Biochemist: The target is a DUF4258 domain-containing protein from Sphingomonadaceae: MIAFDIDDAGIHTRGRSSLTRHARQRMKDRSIPLSIIEALLDFGERMPCGNGTETCFFTKKSWRHFAAYLGLEARYFERYRSVYVVVANDGEVITTCWRH

The starting nanobody, numbered sequentially along its chain, is: QVQLQESGGGLVQPGGSLRLSCAASGFTFSPYAMGWFRQAPGKEREFVAASRFFPPGTNYADSVKGRFTISTDNAKNTVYLQMNSLNSGDTAVYYCAASYSFRALRFEAGYFDYWGQGTQVTVSS

A model of the two together, with the target as the first chain:
């Protein structure tokens, strides 16, 4: 898949991360927009998983910071508040999902 | 690889109209936004018009409101710019641009990562 390698087209997390093939498939299967992955990497809180990866997710505070950036548009993103990503040590996004 | 290809530029008299097209290919996911910027000789690249995919919406630079209309054909991954009532101030190279970033909601060139080669629009009196 040509767009799998987002690095050639300018990394969408502003040069910070790439997505595994697994993560890309999960985004598609779970209807999670790439811009939400970016928001999580930029605003989200991180918690180590104990196996060399981190879970990145919104807290009440981090969501408020993201929402402040969005202004009035924040209401359209509210549904994504429960999304999280798992990130490897090298910064690569391994997977993403809705939490509960 | 992601490619944006503009067409429809040309020479037009003041008061005339042109329609620019931008064909997009190679995107795995829908961009957050696609739109048009322009650059006149000796000036910085400036925002013209953009369309967001979520939330759906359009935005225009004040200098083109009421004269230019952006539209999309999602089936063809194509963005159009209908330019009416053209004047000499509209002379520039017009660039199609796209972004996956939510920061593109600010419509600043630095938040757009994908660019076409540009198409010249010349309005001559």
């Amino acid at each position: 898949m040509i767009a799998f390698d987002i690095d050639d087209a300018g990394i969408h997390t502003r040069g910070r991360s790439s997505l595994t093939r697994h993560a890309r498939q999960r985004m598609k299967d779970r209807s999670i927009p790439l811009s939400i992955i970016e928001a999580l990497l930029d605003f989200g809180e991180r918690m180590p998983c104990g196996n060399g990866t981190e879970t990145c997710f919104f807290t009440k505070k981090s969501w408020r910071h993201f929402a402040a950036y969005l202004g009035l548009e924040a209401r359209y993103f509210e549904r994504y508040r429960s999304v999280y990503v798992v990130v490897a040590n090298d910064g690569e996004v391994i997977t993403t999902c809705w939490r509960h | 690889q992601v490619q944006l290809q503009e067409s429809g530029g040309g020479l037009v008299q003041p008061g005339g109209s042109l329609r620019l097209s931008c064909a997009a290919s190679g995107f795995t996911f829908s961009p957050y936004a696609m739109g048009w910027f322009r650059q006149a000789p000796g000036k910085e690249r400036e925002f013209v018009a953009a369309s967001r995919f979520f939330p759906p919406g359009t935005n225009y630079a004040d200098s083109v409101k009421g004269r230019f209309t952006i539209s999309t054909d999602n089936a063809k991954n194509t963005v159009y710019l209908q330019m009416n009532s053209l004047n000499s101030g509209d002379t520039a190279v017009y660039y199609c641009a796209a972004s996956y970033s939510f920061r593109a909601l600010r419509f600043e060139a630095g938040y757009f990562d994908y660019w076409g080669q540009g198409t010249q629009v010349t309005v001559s009196s």

Where do they meet?

Structural biologist: Mostly on the target's helices. The nanobody's CDR3 lies against target Leu34, Glu38 to Phe43, and Phe66 to Leu70. CDR2 reaches target Glu73, Tyr76 and Phe77, and CDR1 meets target Met1, Arg24 and Met27. All structures and binding effects here are computed estimates, not measurements.

Biochemist: Does Y100H+R103I improve predicted binding?

Structural biologist: No, it makes it far worse. In CDR3, Tyr100 rests on target His12 and Leu34, and Arg103 forms salt bridges with target Glu38 and Asp42. The variant has no reliable placement. Losing the charge pairing is a plausible cause, though either edit could be responsible.

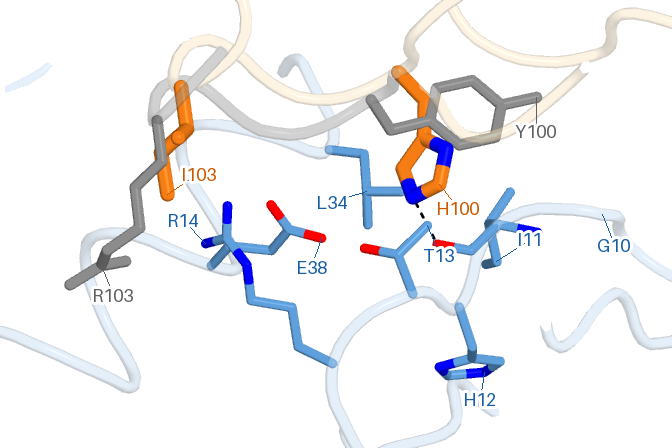
Y100H+R103I near target His12, Leu34 and Glu38, with old side chains gray, new ones orange and target residues blue. Only one of the repeated predictions is pictured each time, with dashes for its possible hydrogen bonds; the text follows the consensus of the predictions, so the two can differ.

Biochemist: In which direction does F102M+Y114K push predicted binding?

Structural biologist: Steeply downward. CDR3's Phe102 sits among target Ala39, Phe43, Phe66 and Tyr69, while Tyr114 only grazes target Ile6. No convincing complex emerges. Flexible methionine may fill that hydrophobic pocket less well than a ring.

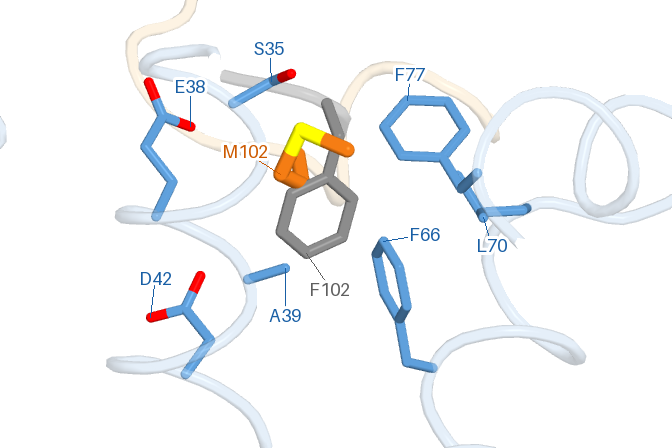
F102M near target Ala39, Phe66 and Leu70.

Biochemist: How does F102L+A109P stack up against the running best?

Structural biologist: Far behind in the predictions, with no trustworthy pose. Leucine is hydrophobic but lacks Phe102's flat face. Ala109 has no lasting target contact, yet proline could distort CDR3, so the blame is uncertain.

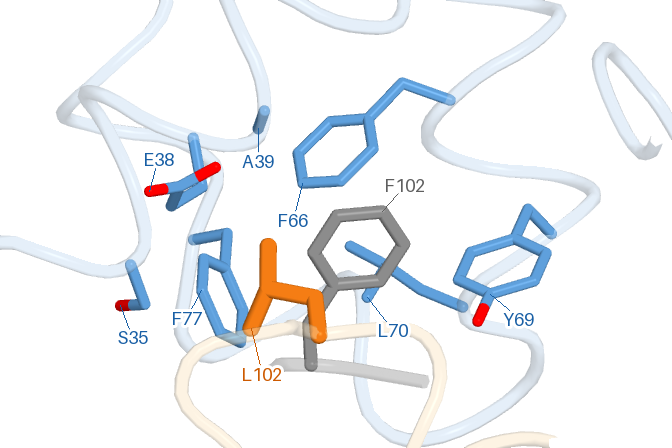
F102L near target Phe66, Tyr69 and Phe77.

Biochemist: Does S101Y+R103T retain, exceed or fall short of the running best's binding?

Structural biologist: It is predicted to fall far short, and its position is unresolved. Ser101 in CDR3 hydrogen-bonds to target Glu38. Tyrosine may be too bulky there, and threonine cannot replace Arg103's salt bridges.

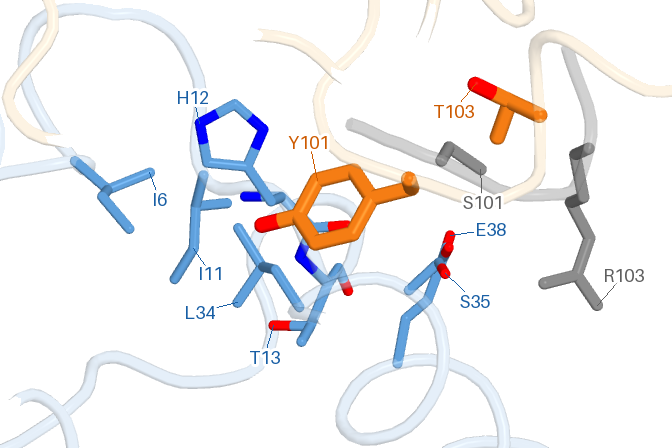
S101Y+R103T laid onto the earlier design's pose, near target Leu34, Ser35 and Glu38.

Biochemist: What verdict would you give Y32K+G110V?

Structural biologist: Very unfavourable; predicted binding drops, and no dependable pose remains. Tyr32 in CDR1 only brushes target Ser35 and Phe77, as Gly110 in CDR3 does target Arg14. Such light contacts don't explain the loss.

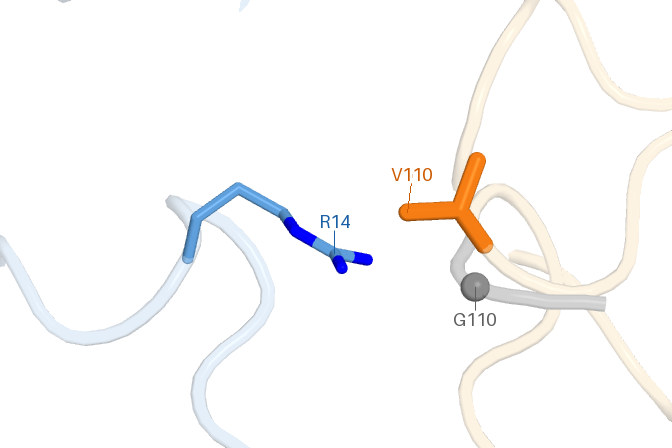
G110V laid onto the earlier design's pose, near target Arg14.

Biochemist: Does T28Y+R103V improve binding?

Structural biologist: No, it is predicted to be much worse. Thr28 in CDR1 touches target Met1, but the variant cannot be placed reliably enough to say what tyrosine does. Valine removes Arg103's charge beside target Glu38 and Asp42, which may be the larger cost.

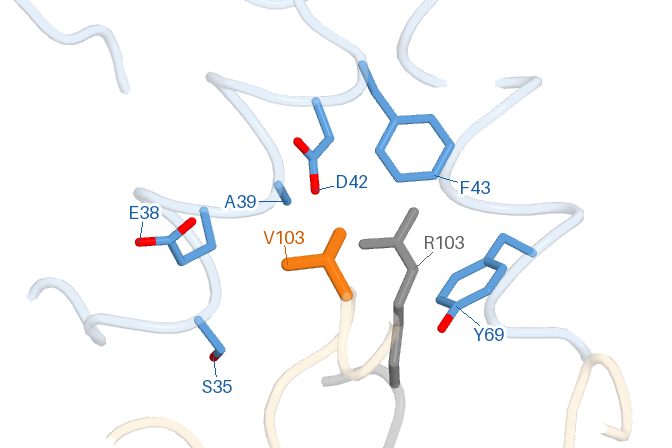
R103V near target Glu38, Asp42 and Tyr69.

Biochemist: Which way does T28W push binding?

Structural biologist: Upward in the prediction, so it becomes the running best. Where threonine meets target Met1, tryptophan lies against target Ile6 and Arg24. Its broad ring probably suits both the hydrocarbon and the arginine's flat end. In CDR2, Phe54 also picks up target Tyr76 and Pro55 target Glu73, while CDR3's Arg106 stops packing against target Tyr69.

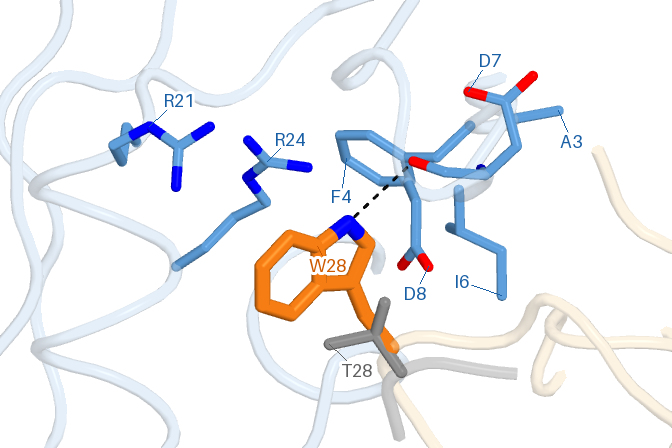
T28W near target Phe4, Ile6 and Arg24.

Biochemist: How does F102K+L105I compare with the running best?

Structural biologist: Far behind on predicted binding, without a credible pose. Lysine would put a charge into Phe102's hydrophobic pocket, a likely penalty. Isoleucine also changes the shape of CDR3's Leu105, which rests on target Leu70 and Glu73.

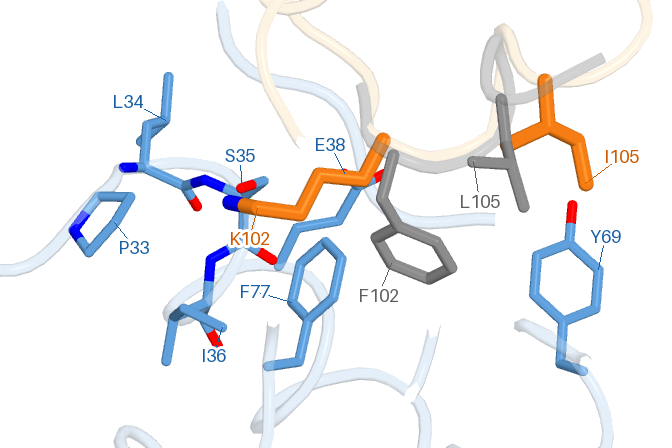
F102K+L105I laid onto the earlier design's pose, near target Glu38, Tyr69 and Phe77.

Biochemist: Does F29N+Y100L retain, exceed or fall short of the running best's binding?

Structural biologist: It falls short in the prediction, and the nanobody shifts. CDR1's Phe29 covers target Arg24 and Met27, whereas asparagine meets target Leu34 instead. Leu100 keeps target Leu34 but loses tyrosine's contact with target Ile6. Trp28 moves onto target Met27 and Leu34, apparently without making up for the two lost rings.

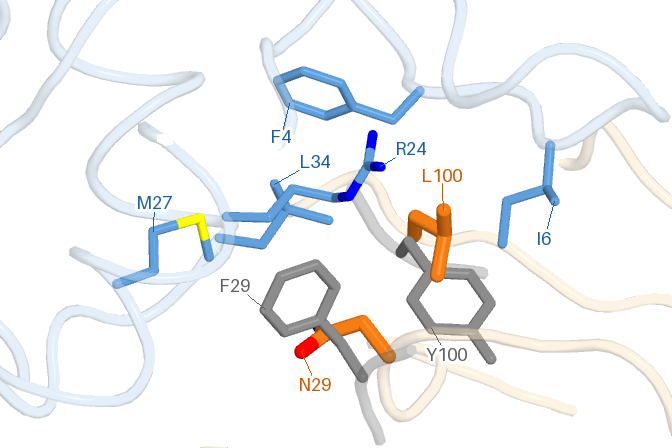
F29N+Y100L near target Ile6, Arg24, Met27 and Leu34.

Biochemist: What is your verdict on S30I+Y100P?

Structural biologist: Unfavourable; computed binding goes down. Neither residue at CDR1 position 30 holds a target contact. Pro100 keeps target Leu34 and gains a backbone hydrogen bond to target Ser35, but loses target Ile6. The pose shifts, taking Phe54 off target Tyr76 and Tyr80, so proline may be reshaping the fit.

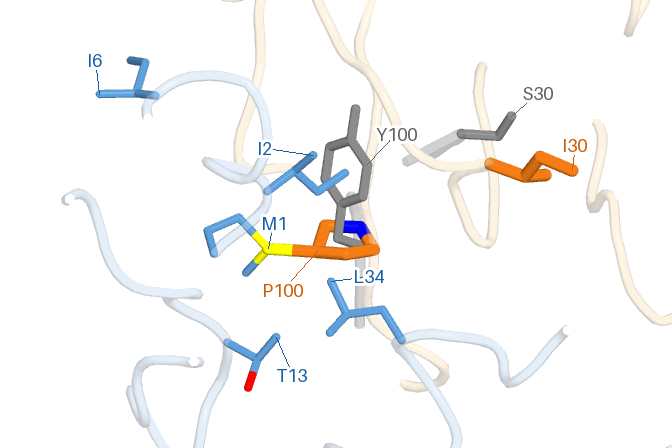
S30I+Y100P near target Ile6, Thr13 and Leu34.

Biochemist: Does P55I+F102Y improve binding?

Structural biologist: Yes, it is predicted to, and both edits carry forward. In CDR2, Ile55 keeps proline's contacts with target Tyr76 and Phe77 but drops target Glu73. Tyr102 keeps the pocket, adds contacts with target Ser35 and Phe77, and hydrogen-bonds to target Asp42. A ring tipped with a hydroxyl seems suited to a hydrophobic pocket with an acidic rim, although neither edit is tested alone.

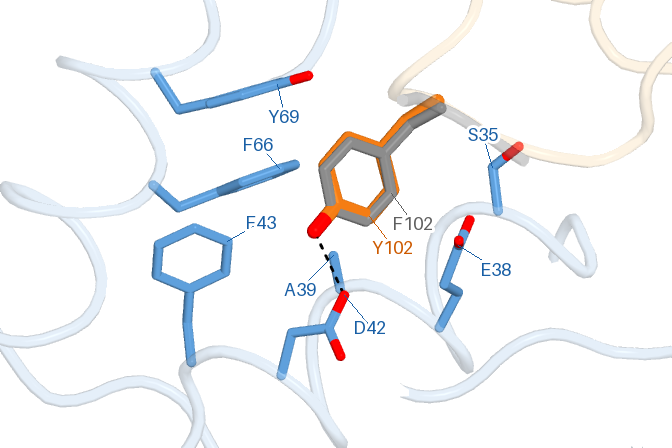
F102Y near target Asp42, Phe43, Phe66 and Tyr69.

Biochemist: In which direction does G26A+S101L move binding?

Structural biologist: Sharply downward in the prediction, leaving the pose uncertain. Gly26 in CDR1 makes no regular target contact, though it may help the loop turn. Leucine cannot supply Ser101's hydrogen bond to target Glu38 and may crowd it.

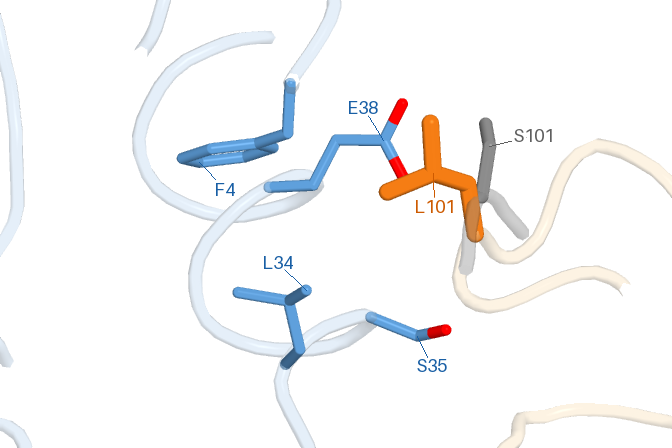
S101L near target Leu34, Ser35 and Glu38.

Biochemist: How does S101K+Y102V stack up?

Structural biologist: Far behind the running best as modelled, with no reliable complex. Lysine could in principle pair with target Glu38, but is much longer than serine. Valine probably underfills Tyr102's pocket and cannot replace its hydrogen bond to target Asp42.

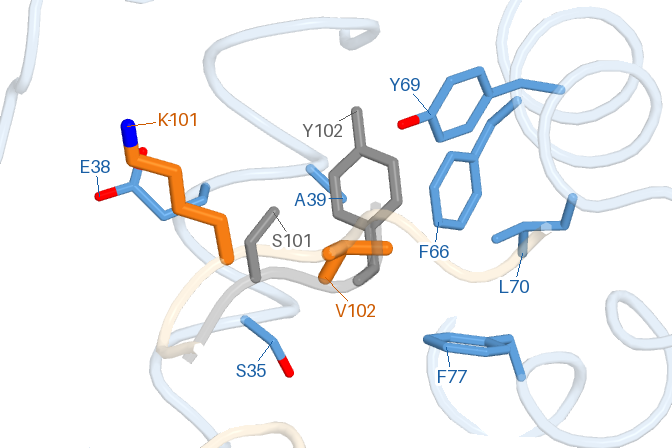
S101K+Y102V near target Glu38, Phe66 and Tyr69.

Biochemist: Does Y102F+R103M retain, exceed or fall short of the running best's binding?

Structural biologist: It is expected to fall far short, and finds no convincing placement. Tyr102's hydroxyl and Arg103's charge both engage target Asp42, and this variant removes both. Phe102 is tolerated in earlier designs, which casts suspicion on methionine without proving it responsible.

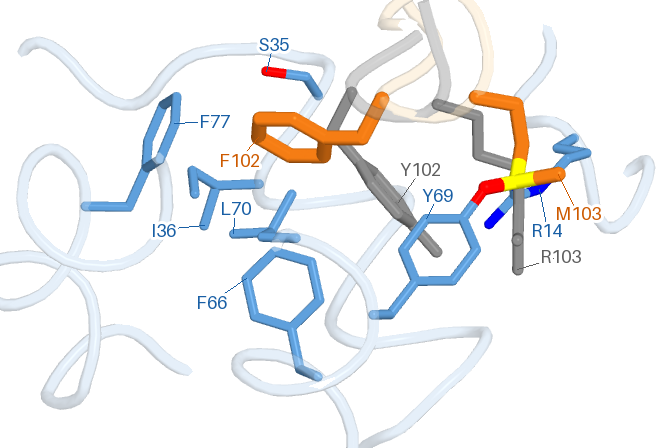
Y102F+R103M near target Phe66, Tyr69 and Leu70.

Biochemist: What verdict does S101R get?

Structural biologist: Unfavourable; predicted binding falls. Arginine lies against target Glu38 without serine's hydrogen bond or a new salt bridge. Tyr100 and Tyr102 also lose their backbone hydrogen bonds to target Ser35. This single edit suggests that size and geometry matter more here than an opposite charge.

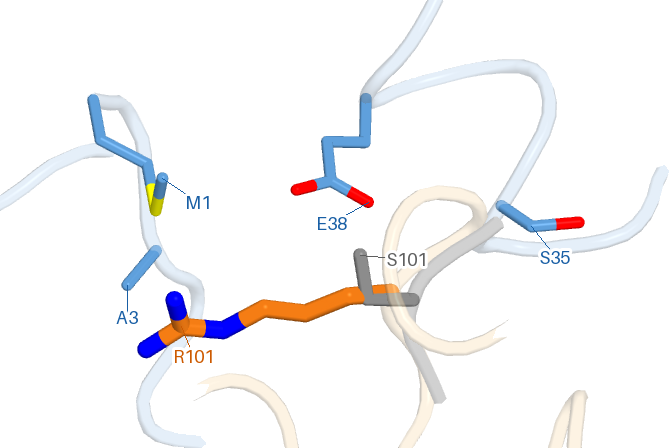
S101R near target Ser35 and Glu38.

Biochemist: Does F54I+S101A improve binding?

Structural biologist: No, the prediction is much worse. Phe54 spans target Pro33, Ser35, Phe77 and Tyr80, while isoleucine keeps only Pro33. Alanine merely skims target Arg14 and Glu38, with no hydroxyl to bond. Either loss could matter, and smallness at 101 may not be enough.

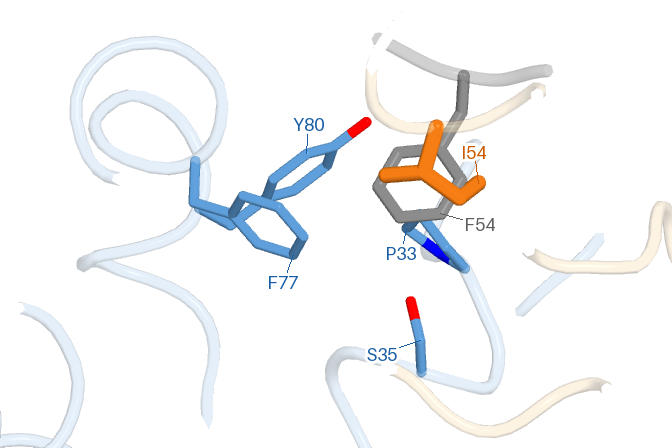
F54I near target Pro33, Ser35, Phe77 and Tyr80.

Biochemist: Which way does W28T+Y32L push binding?

Structural biologist: Strongly upward in the prediction, and both edits are kept. Trp28 lies on target Ile11, Arg24 and Lys28, whereas threonine only grazes target Ile6, Asp7 and Lys28. Leu32 touches target Phe77, as tyrosine does. Tyr102 gains packing against target Asp42 and Leu70, and Leu105 against target Glu73, though the backbone bonds to target Ser35 go. Smaller CDR1 side chains may let CDR3 settle differently, but the contacts hardly explain so large a gain. Since tryptophan helps earlier, its value may depend on its neighbours.

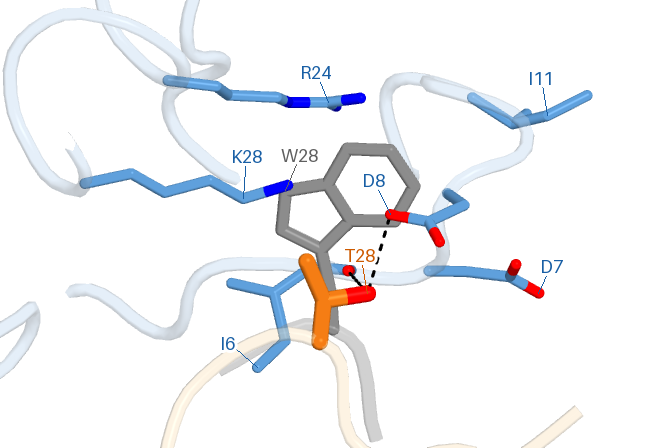
W28T near target Ile6, Asp7, Arg24 and Lys28.

Biochemist: Which design is best overall?

Structural biologist: That last variant, which differs from the start by Y32L+P55I+F102Y. It has a confidently modelled interface and far better predicted binding. Its sequence is: QVQLQESGGGLVQPGGSLRLSCAASGFTFSPLAMGWFRQAPGKEREFVAASRFFIPGTNYADSVKGRFTISTDNAKNTVYLQMNSLNSGDTAVYYCAASYSYRALRFEAGYFDYWGQGTQVTVSS

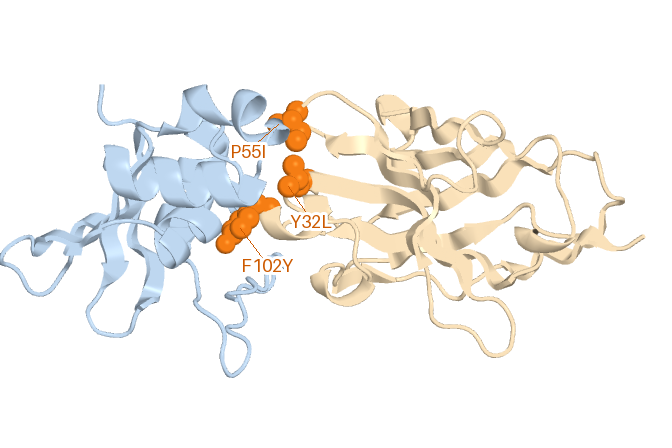
The final complex, with the target pale blue, the nanobody pale orange and side chains that differ from the start as orange spheres.

Biochemist: What does this target want from a binder?

Structural biologist: The predictions favour an interface centred on CDR3. Position 102 suits an aromatic ring in the pocket of target Ala39, Phe43, Phe66 and Tyr69, with tyrosine also reaching target Asp42. Beside it, they favour a small hydrogen-bonding serine at 101 for target Glu38, and arginine at 103 for target Asp42.

Around that core, the favoured design keeps aromatic Phe29 and Tyr100 on the patch containing target Ile6, Met27 and Leu34. Its hydrophobic Leu32, Phe54 and Ile55 cover target Pro33, Tyr76 and Phe77, and its Arg52 pairs with target Glu73. Position 28 need not be large.

The predictions argue against bulk at 101, non-aromatic residues at 102, losing the charge at 103, and giving up the rings at 29, 54 or 100. Most of those warnings come from paired edits, so the individual costs remain uncertain.